The target is a plastocyanin-like domain-containing protein from Sistotremastrum: MPSLTTAYEVLLEVTNDTSDPITVEILREGIVWNSGPVILLRPHEGLTLILEAGSTYKYTFKNTNARVANVKVRSWRDLNLGVMDVFPSTMPSRMPGIGAVTVQPVEGVTINYIHRDVRSCPPS

The starting design is a 63-residue minibinder: SRLRDYLAVLESLPATVTRLRNGYRIRFTADRPFRDPSGRRLGEIVVYLDRRGRVLAIPERPQ

This is the structural model for those sequences.
Amino acid sequence: MPSLTTAYEVLLEVTNDTSDPITVEILREGIVWNSGPVILLRPHEGLTLILEAGSTYKYTFKNTNARVANVKVRSWRDLNLGVMDVFPSTMPSRMPGIGAVTVQPVEGVTINYIHRDVRSCPPS
Amino acid sequence: SRLRDYLAVLESLPATVTRLRNGYRIRFTADRPFRDPSGRRLGEIVVYLDRRGRVLAIPERPQ
């Protein structure tokens, strides 16, 4: 843990280095994590996310293949994250259950993939 | 800081504020003299804020 007592900002620079659009939902911390802005990120577009160093932030990434990734970030330094880091071409196939796969593509970033049953089962 | 550099430039530009469910989106009209911290040229500047006015995100769209 850094010993700094002064709050400072770090940047998470997200780049869509894929050929498909994705959305990034910014979750707001409160009593529970709840919905915030949803930002479309077309191929080659970037998004700078502003974080307080050492605080936890959550984002939901969705791609055109209905895959959902919950991205949790806690960092004391600037980070770069490509959409290919979130949805790699070799990403594990559909997982049974919810939130079964967790990966850490770079230090400070933890990703939990959500598999939703899109068949006739109720989504709620 | 880099955020302060963004804010200083944005305060001089015409702005349109849109209320969102849990925050605000501010769109600034810029002619093209503005660059982000990485040096990329920005044609339209959009900033997402939370309900307290804290900056959450700045989309970067290369031209």

The site is built mostly from strands. The binder's fourth strand pairs, backbone to backbone, with target G46, T48 and I50. Nearby, the target offers the nonpolar L11, P37, I39 and L47, and the charged E13, R42 and E45. All structures and binding changes here come from a model's predictions for each mutant, not from measurement. Each mutant is built on and compared with the reference, the best design so far.

The binder is changed by V55L, with no net effect on predicted binding. Valine and leucine at this loop position both rest against target I50, so the extra carbon finds no new partner. The starting design remains the reference.

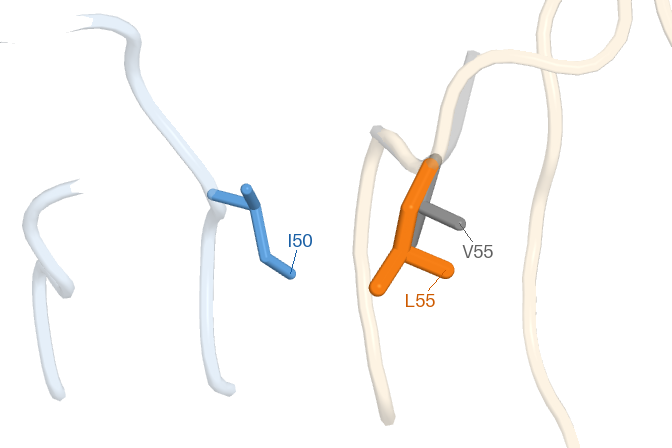
V55L beside target I50, with the old side chain gray, the new one orange and target residues blue. Here and below, any dashes link polar atoms that lie close in one sampled model; some don't hold up in repeat predictions, and the text doesn't count them.

The D36N mutant is predicted to bind more tightly than the reference. Neither aspartate nor asparagine in this loop holds a steady contact with the target, although binder L3 now meets target I50. Removing the charge may act indirectly, but the contacts do not show how. D36N is carried forward.

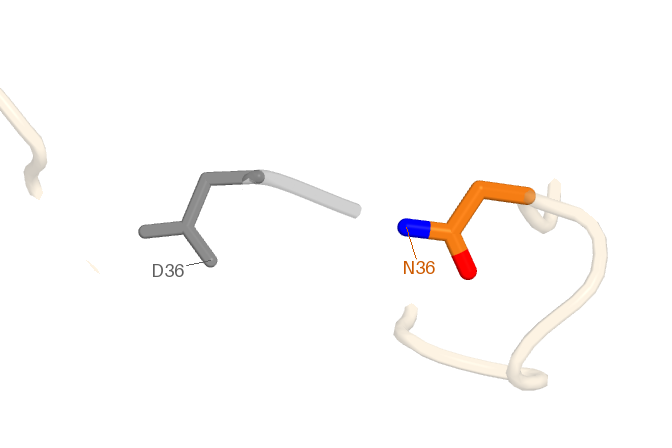
D36N, with the old binder laid onto the new pose and no target residue close enough to draw.

Under I58V, the computed affinity moves downward. This strand position keeps its backbone hydrogen bond to target T48, but the shorter valine loses touch with target I50. That lost nonpolar contact probably outweighs a new salt bridge from binder R2 to target D78. Isoleucine stays.

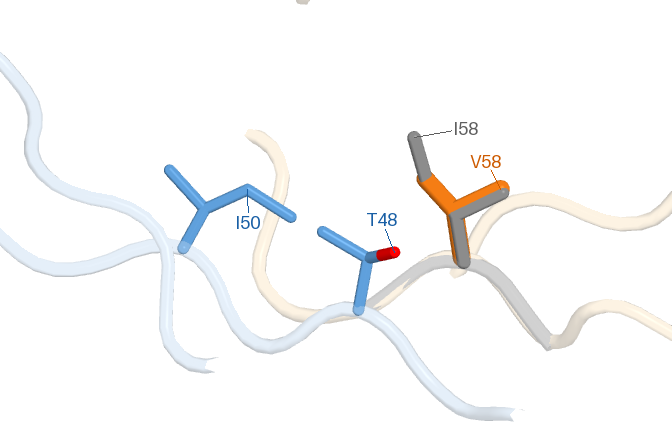
I58V with target T48 and I50.

The change P59Q enhances predicted binding. Proline only leans on target L47; glutamine does so too, while hydrogen bonding to target E45 and the backbone of target L40. Its flexible amide appears well suited to these polar groups. Elsewhere, binder R2 and L3 gain contacts, while binder I58 slips from target I50 and binder E60 from target G46. This mutant becomes the reference.

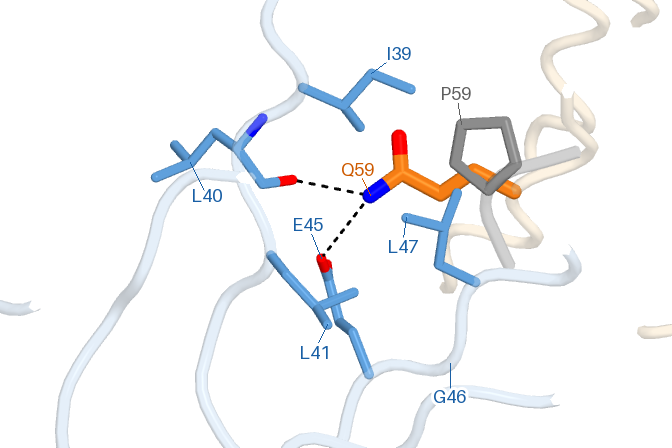
P59Q among target residues including L40, E45 and L47.

The E60D mutant is expected to bind about as tightly as the reference. Glutamate only grazes target G46, whereas aspartate sits against it and restores the backbone hydrogen bond. The closer fit brings no clear benefit, suggesting that either acid serves here. Glutamate is retained.

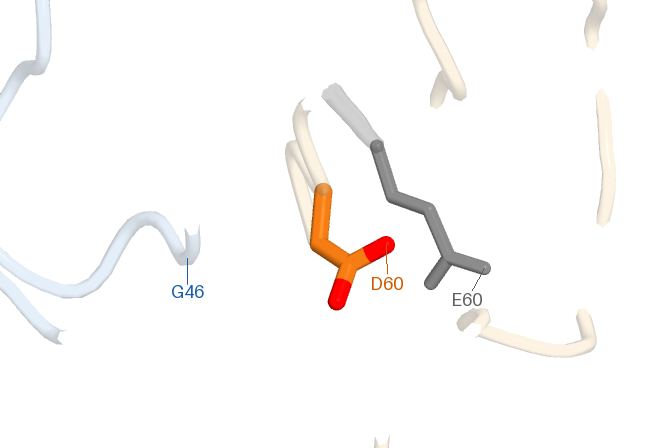
E60D beside target G46.

With Y48W, the modelled affinity rises. Both rings, projecting from the binder's third strand, lie on target P37 and I39, and the broader indole plausibly covers this nonpolar patch better. Other contacts shift too and may contribute: binder F34 reaches target L11, binder S1 hydrogen bonds to target E9, and binder R2 moves its salt bridge from target D78 to E13. Y48W joins the reference.

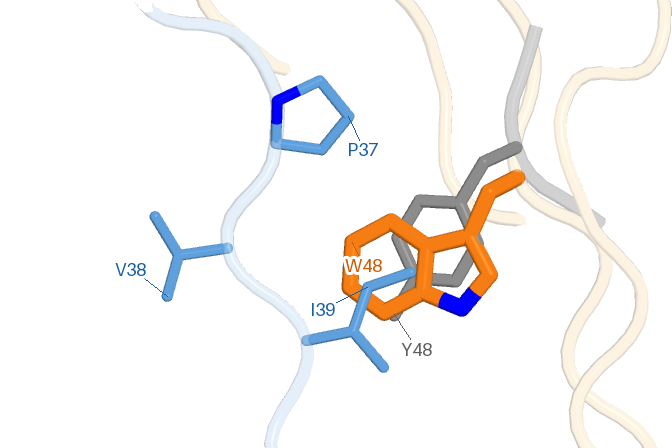
Y48W with target P37, V38 and I39.

The binder is again changed by V55L, and predicted binding improves. Valine now only brushes target I50, while the longer leucine settles against it; the hydrogen bond from binder S1 is lost. The intervening changes seem to have left a gap for leucine to fill, which shows why a neutral change can be worth repeating in a new background. The reference now carries D36N/Y48W/V55L/P59Q.

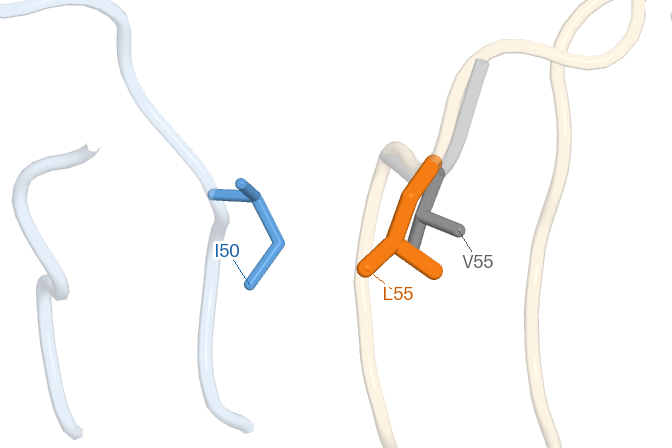
V55L with target I50.

The R61Y mutant is predicted to bind about as well as the reference. Arginine forms a salt bridge with target E45 but also lies near the positive target R42. Tyrosine stays against E45 and gives up both attraction and repulsion, which may cancel. Binder F34 also leaves target L11 and T48, while binder S1 and R2 find partners that may compensate. Arginine stays.

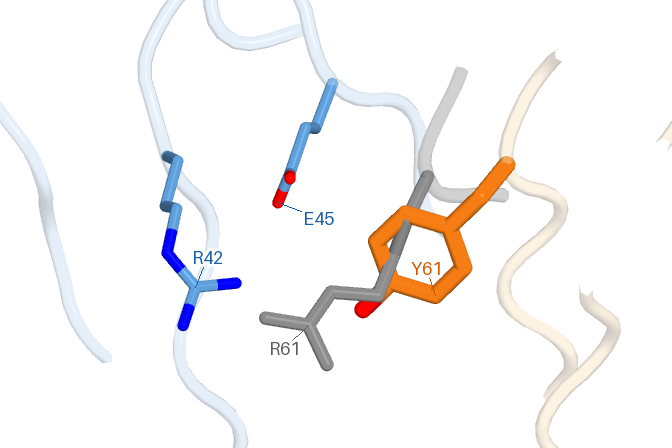
R61Y with target R42 and E45.

Under I58S, the computed affinity falls steeply. The backbone hydrogen bond to target T48 survives, but binder F34 loses target L11 and T48, and binder R35 no longer lies against target E13. Isoleucine's bulk may support that binder loop in a way small, polar serine cannot. The change is dropped.

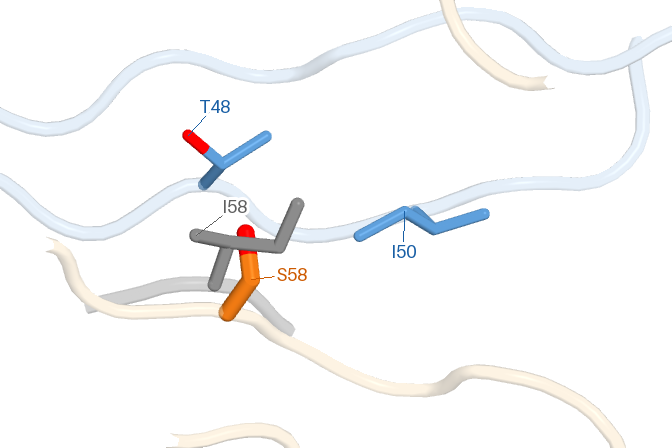
I58S with target T48 and I50.

Changing the same position by I58T greatly impairs predicted binding. Again the backbone bond to target T48 holds while binder F34 loses its contacts. Threonine is branched like isoleucine, so branching alone is not enough. Together with valine and serine, it points to a need for a large nonpolar side chain, and isoleucine is kept.

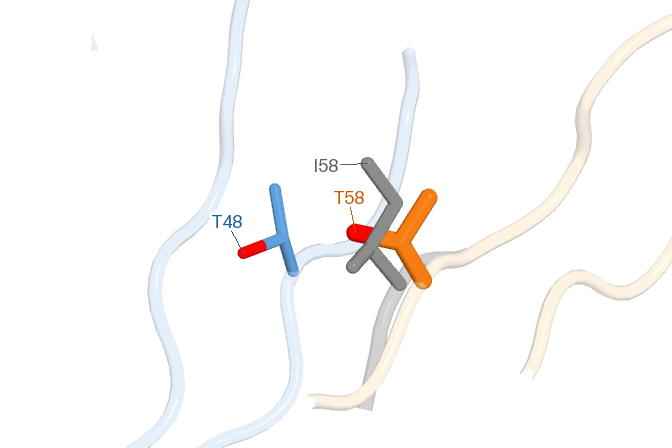
I58T beside target T48.

The Q59F mutant is expected to bind far less tightly than the reference. Phenylalanine touches target L41 and E45 instead of L47, and its ring cannot make glutamine's hydrogen bonds to target L40 and E45. Binder F34 also disengages. Polar bonding seems to matter more here than added bulk, and glutamine stays.

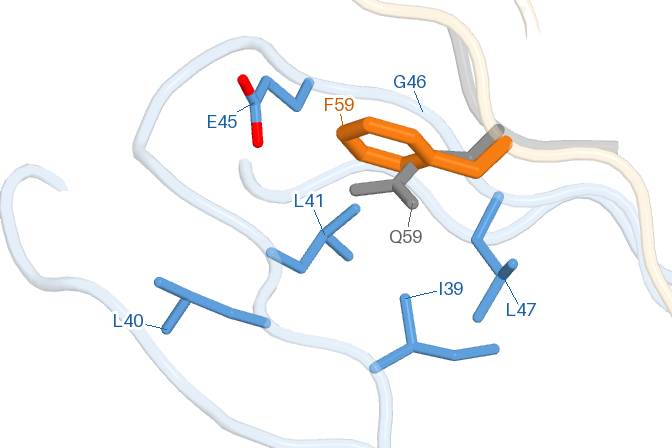
Q59F among target residues including L40, L41, E45 and L47.

With R35N, the modelled affinity drops sharply. In the reference, this loop arginine lies along target E13, forms a salt bridge with it, and hydrogen bonds to target T15 and the backbone of V14. Asparagine keeps none of these, probably because it is short and uncharged, and the neighboring binder F34 lets go too. The reference is unchanged.

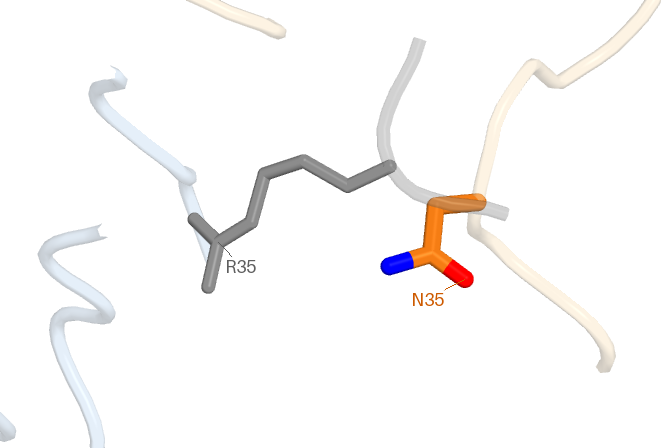
R35N, with the old binder overlaid on the new pose and no target residue near enough to show.

The change A57E severely impairs predicted binding. Alanine, in the binder's pairing strand, lightly touches a mostly nonpolar cluster that includes target I26, I39, L47 and L49. The mutant cannot be placed reliably on the target, so its contacts are unknown. A likely reason is that this tight spot has neither room for glutamate nor a partner for its charge. Alanine is retained.

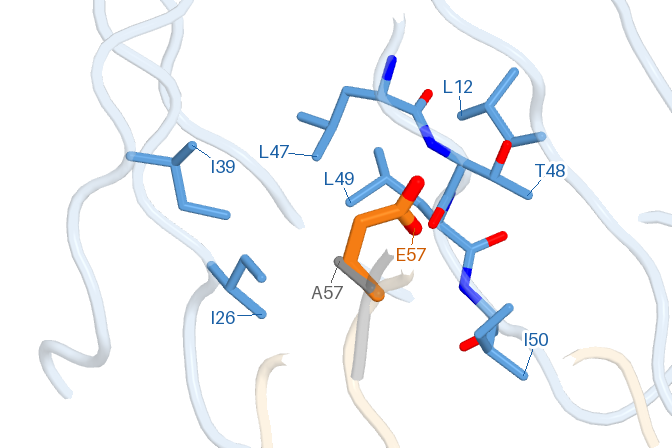
A57E laid onto the earlier design's pose, among target residues including I26, I39, L47 and L49.

The F34K mutant is predicted to bind much more weakly than the reference. Phenylalanine covers target L11 and T48, whereas lysine finds no lasting contact, and binder R35 loses its hold on target E13 and V14. The ring may seat the loop so that the arginine can reach its partners. The change is discarded.

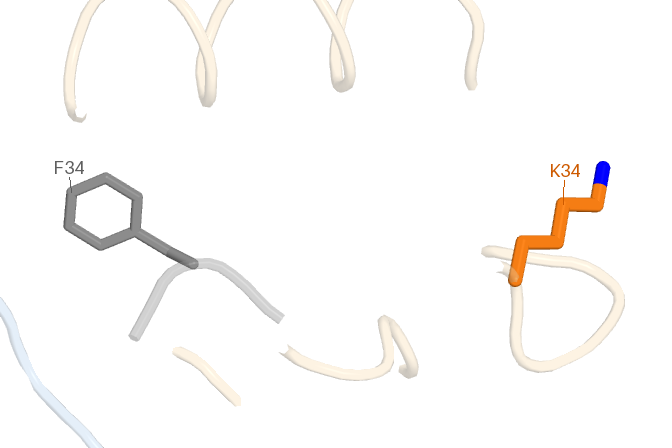
F34K, with the old binder laid onto the new pose and no target residue within drawing range.

Under W48F, the computed affinity moves far downward. Phenylalanine still meets target P37 and I39, but binder N22 no longer rests on target G36, and binder R2 loses target E13. Since tryptophan also outperforms tyrosine, ring size probably matters, although the similar local contacts hardly explain so large a drop. Tryptophan stays.

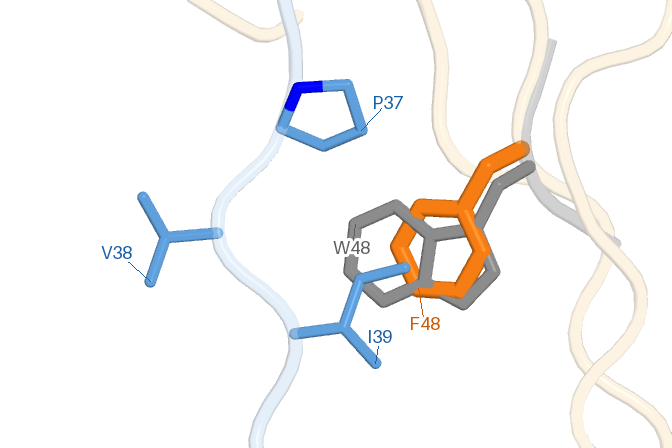
W48F with target P37, V38 and I39.

The binder is changed by E60K, and predicted binding weakens. Lysine keeps the backbone bond to target G46 and adds a salt bridge to target E13 and a hydrogen bond to target T48. Meanwhile binder F34 loses its contacts and binder R35 no longer lies along E13. Lysine may be competing with that loop for the same partners, so an attractive charge pair can carry a net cost. It is not kept.

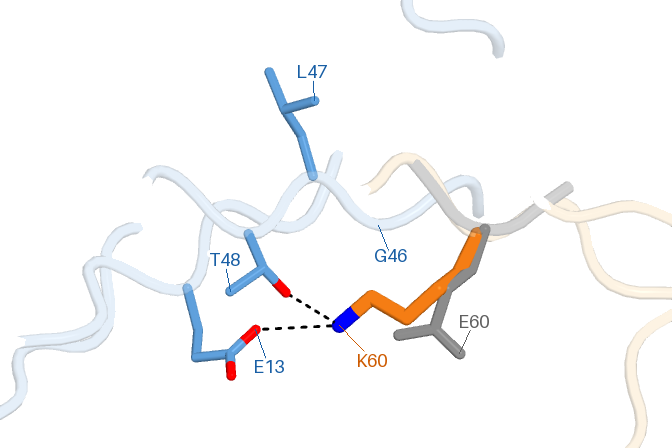
E60K with target E13, G46, L47 and T48.

The R35P mutant is expected to bind less tightly than the reference. Proline cannot replace arginine's bonds to target E13, V14 and T15, and binder F34 again disengages. New links from binder R2 to target D78 and from binder R40 to the backbone of target H44 may explain why the loss is milder than with asparagine. Arginine is retained.

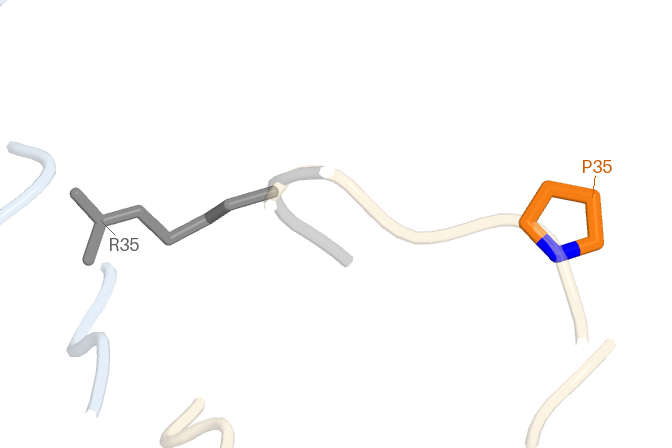
R35P, with the old binder overlaid on the new pose and no target residue close enough to draw.

With Q59P, the modelled affinity falls a long way. Restoring the original proline removes the amide that bonds to target L40 and E45, and no trustworthy arrangement of the complex emerges. Earlier designs tolerated proline, so the present one may have come to depend on glutamine, which stays.

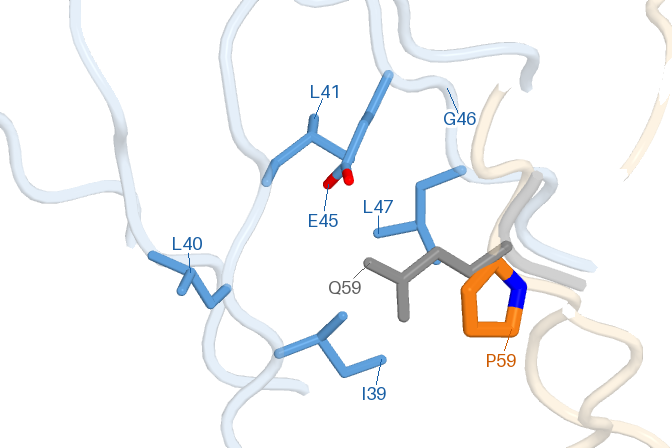
Q59P among target residues including L40, E45 and L47.

The change E60Q impairs predicted binding. Glutamine keeps the backbone bond to target G46 and gains a hydrogen bond to target T48, but binder F34 and R35 lose contacts, as they do with lysine. Because aspartate is tolerated, a negative charge here may help preserve the loop's placement, though no direct contact shows why. The reference stands.

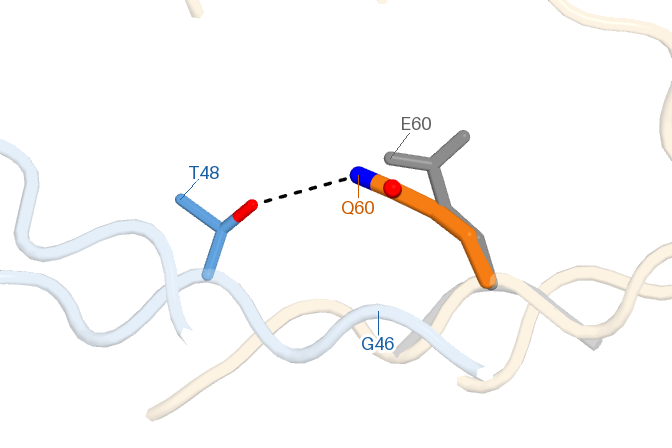
E60Q with target G46 and T48.

The best design overall, predicted to bind far better than the start, is D36N/Y48W/V55L/P59Q: SRLRDYLAVLESLPATVTRLRNGYRIRFTADRPFRNPSGRRLGEIVVWLDRRGRLLAIQERPQ

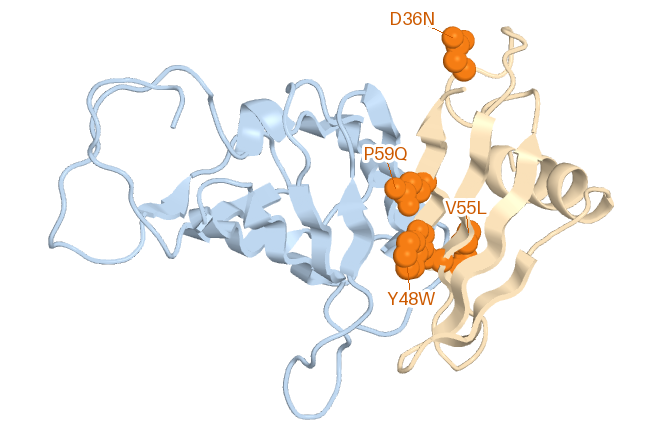
The whole final complex, with the target pale blue, the binder pale orange and the side chains of D36N/Y48W/V55L/P59Q as orange spheres.

Against this target, the predictions favor a binder strand whose positions 56, 58 and 60 pair with the backbone of target I50, T48 and G46. Along that strand they prefer a small alanine at 57, a bulky nonpolar isoleucine at 58, a hydrogen-bonding glutamine at 59 and an acid at 60, while 61 accepts arginine or tyrosine. Around it they favor binder W48 over target P37 and I39, binder L55 against target I50, and a binder loop in which F34 covers target L11 and T48, R35 engages target E13, and position 36 is asparagine rather than aspartate.

They disfavor glutamate at binder position 57, smaller or polar residues at 58, proline or phenylalanine at 59, a smaller ring at 48, and loss of the ring at 34 or the arginine at 35. They also disfavor lysine or glutamine at 60, where new bonds come with lost contacts in the binder's loop.